Mutating a nanobody against a bacterial IGFBP N-terminal domain-containing protein

Target sequence: MICTTVREGQDCVFMTAQGCSYNEGSCLPIIDECKGCQRCAEFASGVYCTAAPDPSLKWKNGNCNMATHIKTATETQKQKLNPIKASKRR

Starting nanobody, numbered sequentially along the chain: QVQLQESGGGLVQAGGSLRLSCVASGRISSDDLMVWFRQAPGKERKFVAAIVDDGTRYAESVKGRFTISRDNAKNTVHLQMNSLKPEDTAVYYCHSYNEYYLEHYWGKGTQVTVSS

Predicted complex (target, then binder):
Amino acid sequence: MICTTVREGQDCVFMTAQGCSYNEGSCLPIIDECKGCQRCAEFASGVYCTAAPDPSLKWKNGNCNMATHIKTATETQKQKLNPIKASKRR
Amino acid sequence: QVQLQESGGGLVQAGGSLRLSCVASGRISSDDLMVWFRQAPGKERKFVAAIVDDGTRYAESVKGRFTISRDNAKNTVHLQMNSLKPEDTAVYYCHSYNEYYLEHYWGKGTQVTVSS
Repeated sequence: MICTTVREGQDCVFMTAQGCSYNEGSCLPIIDECKGCQRCAEFASGVYCTAAPDPSLKWKNGNCNMATHIKTATETQKQKLNPIKASKRR
Repeated sequence: QVQLQESGGGLVQAGGSLRLSCVASGRISSDDLMVWFRQAPGKERKFVAAIVDDGTRYAESVKGRFTISRDNAKNTVHLQMNSLKPEDTAVYYCHSYNEYYLEHYWGKGTQVTVSS
């Protein structure tokens, strides 16, 4: 269902006719560790991740596994974001 | 591809307990967000509980009664449901958003029926 709360216009599995069902009624904004990630998107209410509803949980025990900006291998990680695309869509 | 398989549903009297399990297999990480949703007849599917690693979140309607947990070794997520009420009657679905495939994966659901 399309979000009507903090990520207005985004399709979301947590959205209901009664409002967002996640946690206390909304997704949570990005944290500092997210800055630079291509999944960050600006909305009227703040900056949110387009993929994860709760960024702090993704970074709790190390790097978020969906991050596009982690530079352990510099620019190479961004170029290899999803090299095995169509063959794995089963 | 990711496969999710729920188990542990059934019929229980109000005040009783059930423990649901969701076994995840395929290309999955313990860092993936694992979520329990439920859908009562004629209602929308609603969030129940979520876990990433050992961090948890709960819907307000189940706080204090339900506990989500993860078996660190086995990609298995549990939902311990205590003090069950008739309004908890629903099909319970395990869900994962898989970052490798960029797709949502759902189990087939397990029926929980709470009689008064």

All structures and binding effects described here were computed, and none was measured.

The first mutant of the starting template was Asp54→Tyr + Tyr58→Arg + Leu102→Glu. In CDR2, Asp54 formed a salt bridge with target Lys60 and Tyr58 grazed target Asn23, while Leu102 in CDR3 grazed target Arg39. The prediction was essentially a tie, so the template stayed. Tyr54 only brushed target Asn61, Arg58 remained marginal and Glu102 found no steady partner, suggesting that the salt bridge was dispensable.

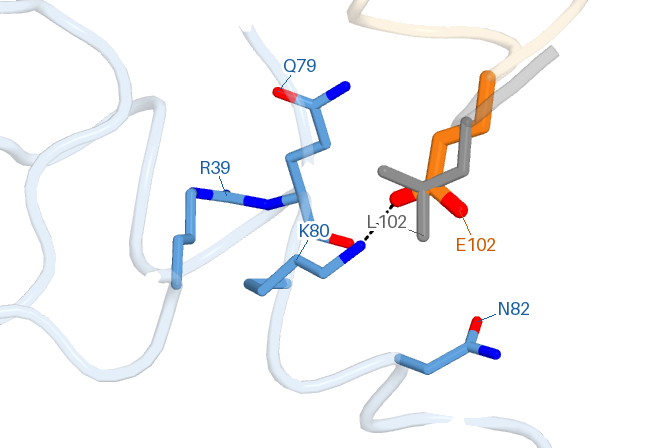
Leu102→Glu near target Arg39 and Lys80, with the old side chain gray, the new one orange and target residues blue. Here and below, any dashes link polar atoms that lie close in one sampled model; the text counts only contacts that most of the models share.

Next came Asp54→Glu + Gly55→Gln + Glu103→Trp. Besides Asp54's link to target Lys60, Gly55 lay lightly against target Leu57 and Lys60, and Glu103 in CDR3 paired with target Arg89. This mutant came out behind in the prediction. It had no reliable binding pose, leaving the cause unclear, though glutamine may have crowded the space around position 55.

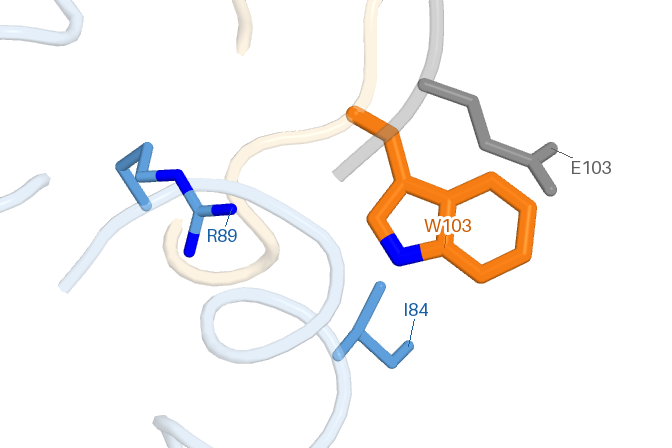
Glu103→Trp with target Ile84 and Arg89.

Ser29→Pro + Asp31→Ile + His95→Tyr + Tyr100→Trp altered CDR1 and CDR3. Asp31 rested on target Asn65 and made a backbone hydrogen bond to target Lys58. Ser29, His95 and Tyr100 only skimmed the target, at Asn65, Val13 and Asn82/Ile84 respectively. The prediction put the mutant behind. It could not be placed with confidence, and no single mutation could be blamed.

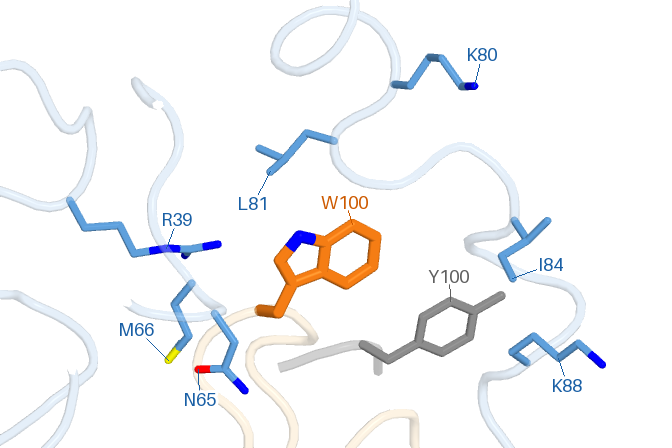
Tyr100→Trp laid onto the template's pose, with target residues including Met66 and Ile84.

Val52→Asp replaced a CDR2 side chain that packed against target Leu57 and Lys58. The mutant fell behind in the prediction. No dependable pose emerged, probably because a charged carboxylate is costly to bury against leucine and the hydrocarbon stem of lysine.

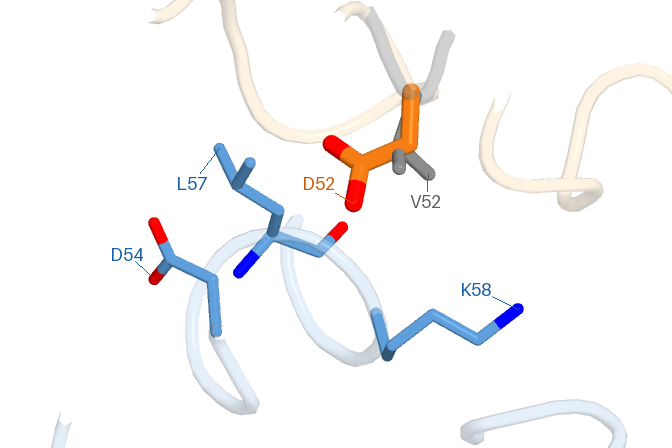
Val52→Asp laid onto the template's pose, with target Asp54, Leu57 and Lys58.

In Arg57→Leu + Tyr100→Trp + Tyr101→Ile, the best-connected original residue was Arg57 of CDR2, which formed a salt bridge with target Asp54 and leaned on target Leu57. Tyr100 was peripheral and Tyr101 had no lasting contact. Again the mutant came out behind in the prediction. Its placement was uncertain, but leucine cannot pair with aspartate, making the loss of arginine a plausible cause.

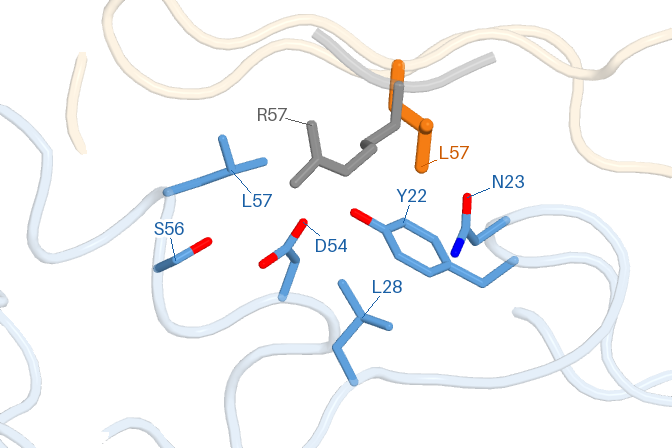
Arg57→Leu with target Tyr22, Asp54 and Leu57.

Leu33→Tyr + Gly55→Asp + Arg57→Ser + Tyr101→Leu revisited three of those positions and added Leu33, a CDR1 residue lying on target Pro53. It too finished behind in the prediction. Without a trustworthy pose, extra bulk at 33, a new charge at 55 and the missing arginine all remained possible explanations.

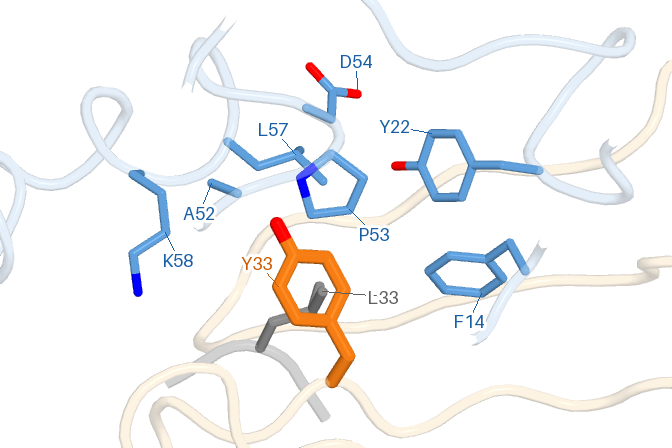
Leu33→Tyr with target Phe14, Tyr22 and Pro53.

Tyr101→Phe + Leu102→Glu + Glu103→Arg changed a CDR3 stretch whose only firm contact joined Glu103 to target Arg89. The prediction placed it about level with the template, which was kept. None of the new residues engaged the target steadily, and binder Tyr97 lost its packing on target Met66. Since even a charge reversal was tolerated, the Arg89 bridge probably contributed little.

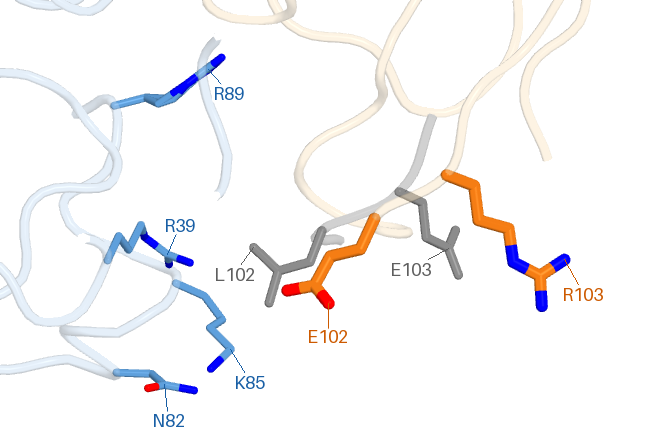
Leu102→Glu + Glu103→Arg with target Arg39, Lys85 and Arg89.

Glu99→Ser shortened a CDR3 residue that hydrogen-bonded to target Asn65 and packed against Asn65 and Met66. This mutant came out ahead in the prediction and became the template. Serine kept the hydrogen bond and the Met66 contact. In this pose, a small neutral side chain may have done the same job without burying a charge.

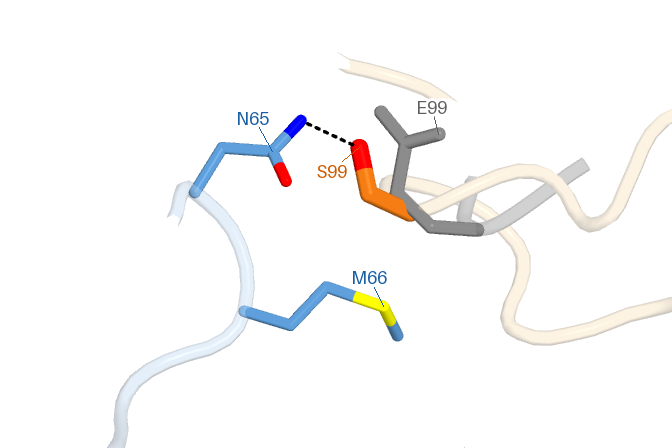
Glu99→Ser with target Asn65 and Met66.

Val52→Asp was then tried on the new template, where valine still sat against target Leu57 and Lys58. It landed far behind in the prediction. Once more there was no credible pose, strengthening the inference that this spot needs a nonpolar side chain.

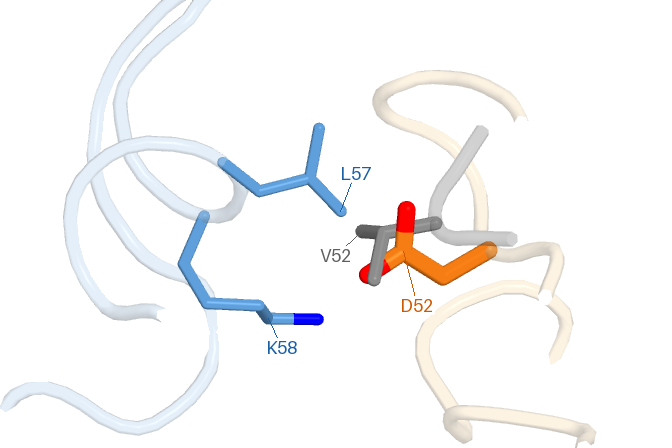
Val52→Asp with target Leu57 and Lys58.

The next mutant was Leu33→His + Tyr100→Gly + Leu102→Phe. Leu33 packed on target Pro53, Tyr100 now lacked a steady partner, and Leu102 brushed target Arg39 and Met66. The combination came out behind in the prediction. In a shifted pose, His33 kept Pro53 and hydrogen-bonded to target Tyr22, Gly100 grazed Met66, and Phe102 reached target Ala51. Other contacts formed too, but binder Asp32, Phe37 and Glu44 lost target Asn65, Val13 and Thr16 respectively. These exchanges did not clearly explain the result.

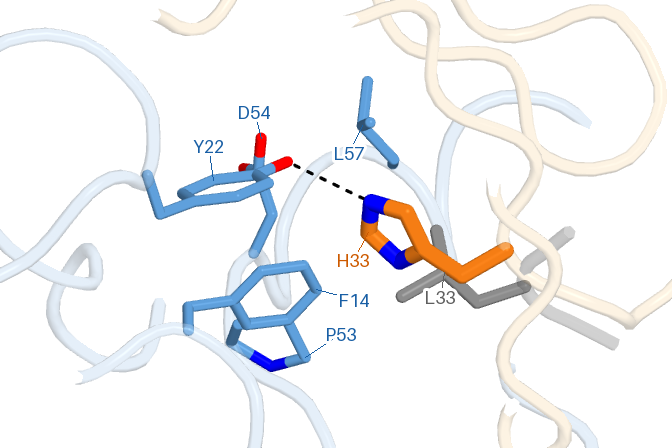
Leu33→His with target Phe14, Tyr22 and Pro53.

Asn98→Ser changed a CDR3 residue with no stable target contact. The prediction hardly moved, and the template was retained. Serine made no steady contact either, as expected for a position outside the interface.

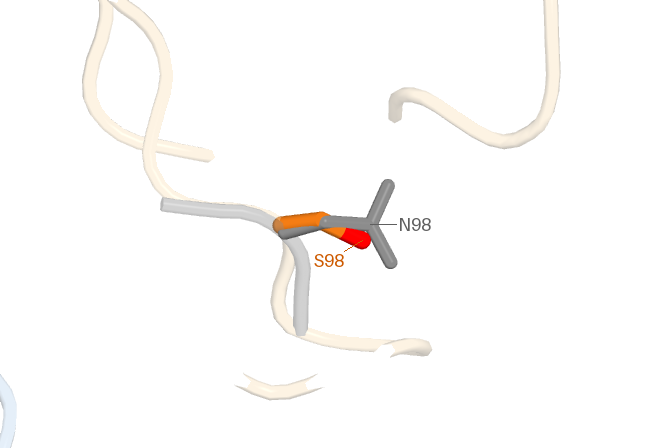
Asn98→Ser, with no target residue close enough to draw.

Asp54→Glu + Arg57→Glu + Tyr58→Phe returned to CDR2. Binder Asp54 bonded to target Lys60 and Asn61, and Tyr58 grazed target Asn23. Arg57 paired with target Asp54, hydrogen-bonded to Ser56 and packed on Tyr22 and Leu57. The mutant trailed in the prediction. Glu54 and Phe58 held no steady contacts, Glu57 merely rested on target Tyr22 and Asn23, and binder Val52 lost target Lys58. Placing an acid near the target's aspartate likely replaced attraction with repulsion, though the mutation was not isolated.

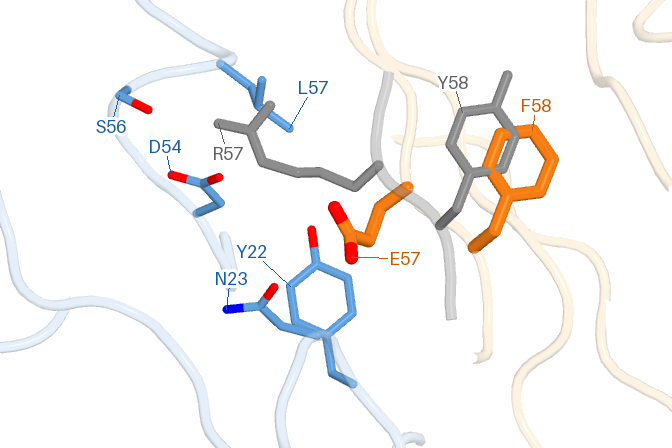
Arg57→Glu + Tyr58→Phe with target Tyr22, Asn23, Asp54 and Ser56.

In Asp32→Leu + Tyr100→Glu + His104→Ser, the outgoing Asp32 of CDR1 hydrogen-bonded to target Asn65, Tyr100 was unengaged, and His104 of CDR3 packed on target Val13. The mutant came out far ahead in the prediction and took over as template. Leu32 had no steady contact, Glu100 lay on target Met66, and Ser104 kept Val13. The pose shifted, bringing binder Leu33 and Ala50 onto target Tyr22 and Phe37 onto target Ser21, while Val35, Phe37 and Glu44 released target Phe14, Val13 and Thr16 respectively. The gain may have come from this reseating, which could not be credited to one mutation.

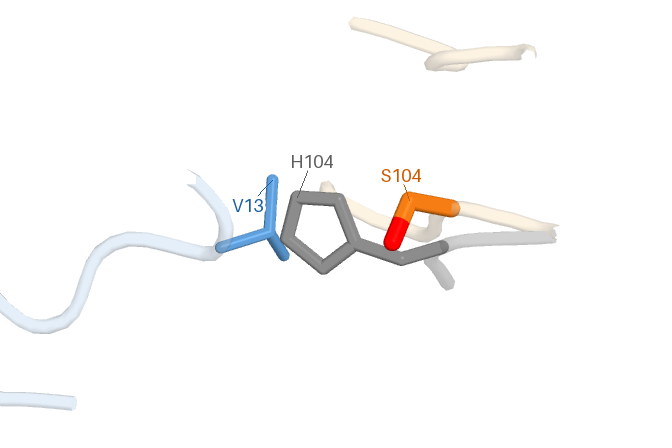
His104→Ser beside target Val13, with the old binder laid onto the new pose.

His95→Val altered a residue at the base of CDR3 that now packed against target Phe14. The prediction left this mutant behind. Val95 lost that contact and, although binder Val35 picked up Phe14, Val52 slipped off target Lys58. Valine was probably too short to replace the histidine ring.

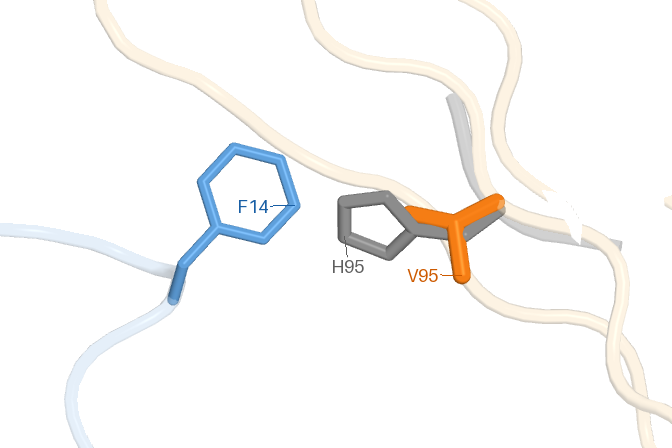
His95→Val with target Phe14.

Asp31→Ala + Asp54→Ser + Tyr97→Leu + Ser99→Gly touched all three CDRs. Asp31 packed on target Asn65, Asp54 hydrogen-bonded to target Asn61, and Ser99 rested on target Ala51. Tyr97 covered target Val13, Phe14 and Pro53 and hydrogen-bonded to the Ala51 backbone. This mutant came out far behind in the prediction. The pose moved: Ala31 made a backbone hydrogen bond to target Lys58, but Ser54 became marginal, Gly99 disengaged and Leu97 kept only Pro53. Losing tyrosine's ring and hydroxyl was a likely contributor among the four mutations.

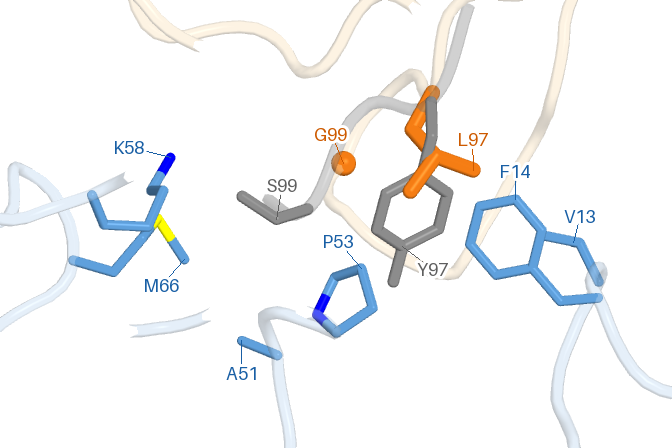
Tyr97→Leu + Ser99→Gly with target Val13, Phe14, Ala51 and Pro53.

Another mutant combined Gly55→Ala + Ser99→Glu + Glu100→Arg + Ser104→Gly. Gly55 skimmed target Leu57 and Lys60, while Ser99, Glu100 and Ser104 packed on target Ala51, Met66 and Val13 respectively. It pulled ahead in the prediction and became the template. Ala55 settled against Leu57 and Lys60, Arg100 kept Met66, and Gly104 only grazed Val13. Glu99 now packed on target Ala52 and Lys58 and formed a salt bridge with that lysine. The shifted pose had apparently given glutamate the charge partner it lacked earlier, although the credit could not be divided among the mutations.

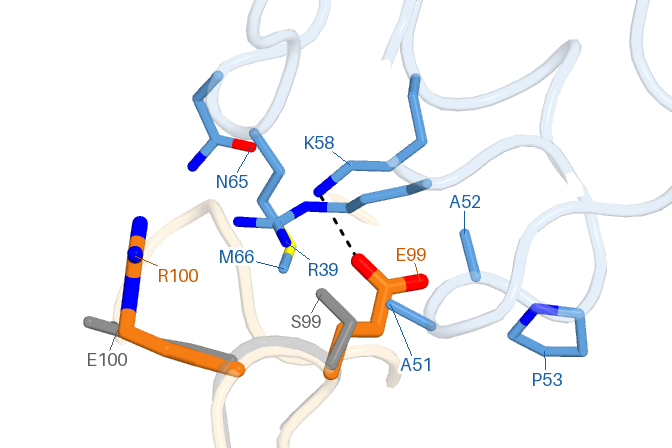
Ser99→Glu + Glu100→Arg with target Ala51, Ala52, Lys58 and Met66.

That last mutant was the best overall, far ahead of the start in the prediction and with a confidently modelled interface. It carried Asp32→Leu + Gly55→Ala + Tyr100→Arg + His104→Gly, with position 99 back at glutamate.

Final nanobody: QVQLQESGGGLVQAGGSLRLSCVASGRISSDLLMVWFRQAPGKERKFVAAIVDDATRYAESVKGRFTISRDNAKNTVHLQMNSLKPEDTAVYYCHSYNERYLEGYWGKGTQVTVSS

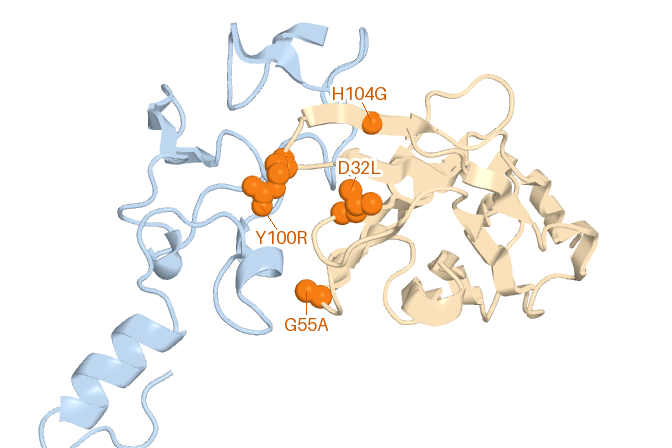
The final complex, with the target pale blue, the binder pale orange and side chains differing from the start as orange spheres.

The predictions favored a binder that covered the target's nonpolar surfaces with well-fitted side chains: rings at His95 and Tyr97 against target Phe14, Leu33 and framework Phe47 against target Tyr22, and Val52 with a small Ala55 against target Leu57. Around that packing they favored complementary polar groups, with Arg57 facing target Asp54 and Ser56, Asp53 bonded to target Asn61, and Glu99 where the pose let it reach target Lys58. They disfavored aspartate at 52 and valine at 95 and, on the weaker evidence of combined mutations, replacing Leu33, Arg57 or Tyr97 or putting anything larger than alanine at 55. Positions 98 and 101 and the outlying salt bridge to target Arg89 appeared to matter little.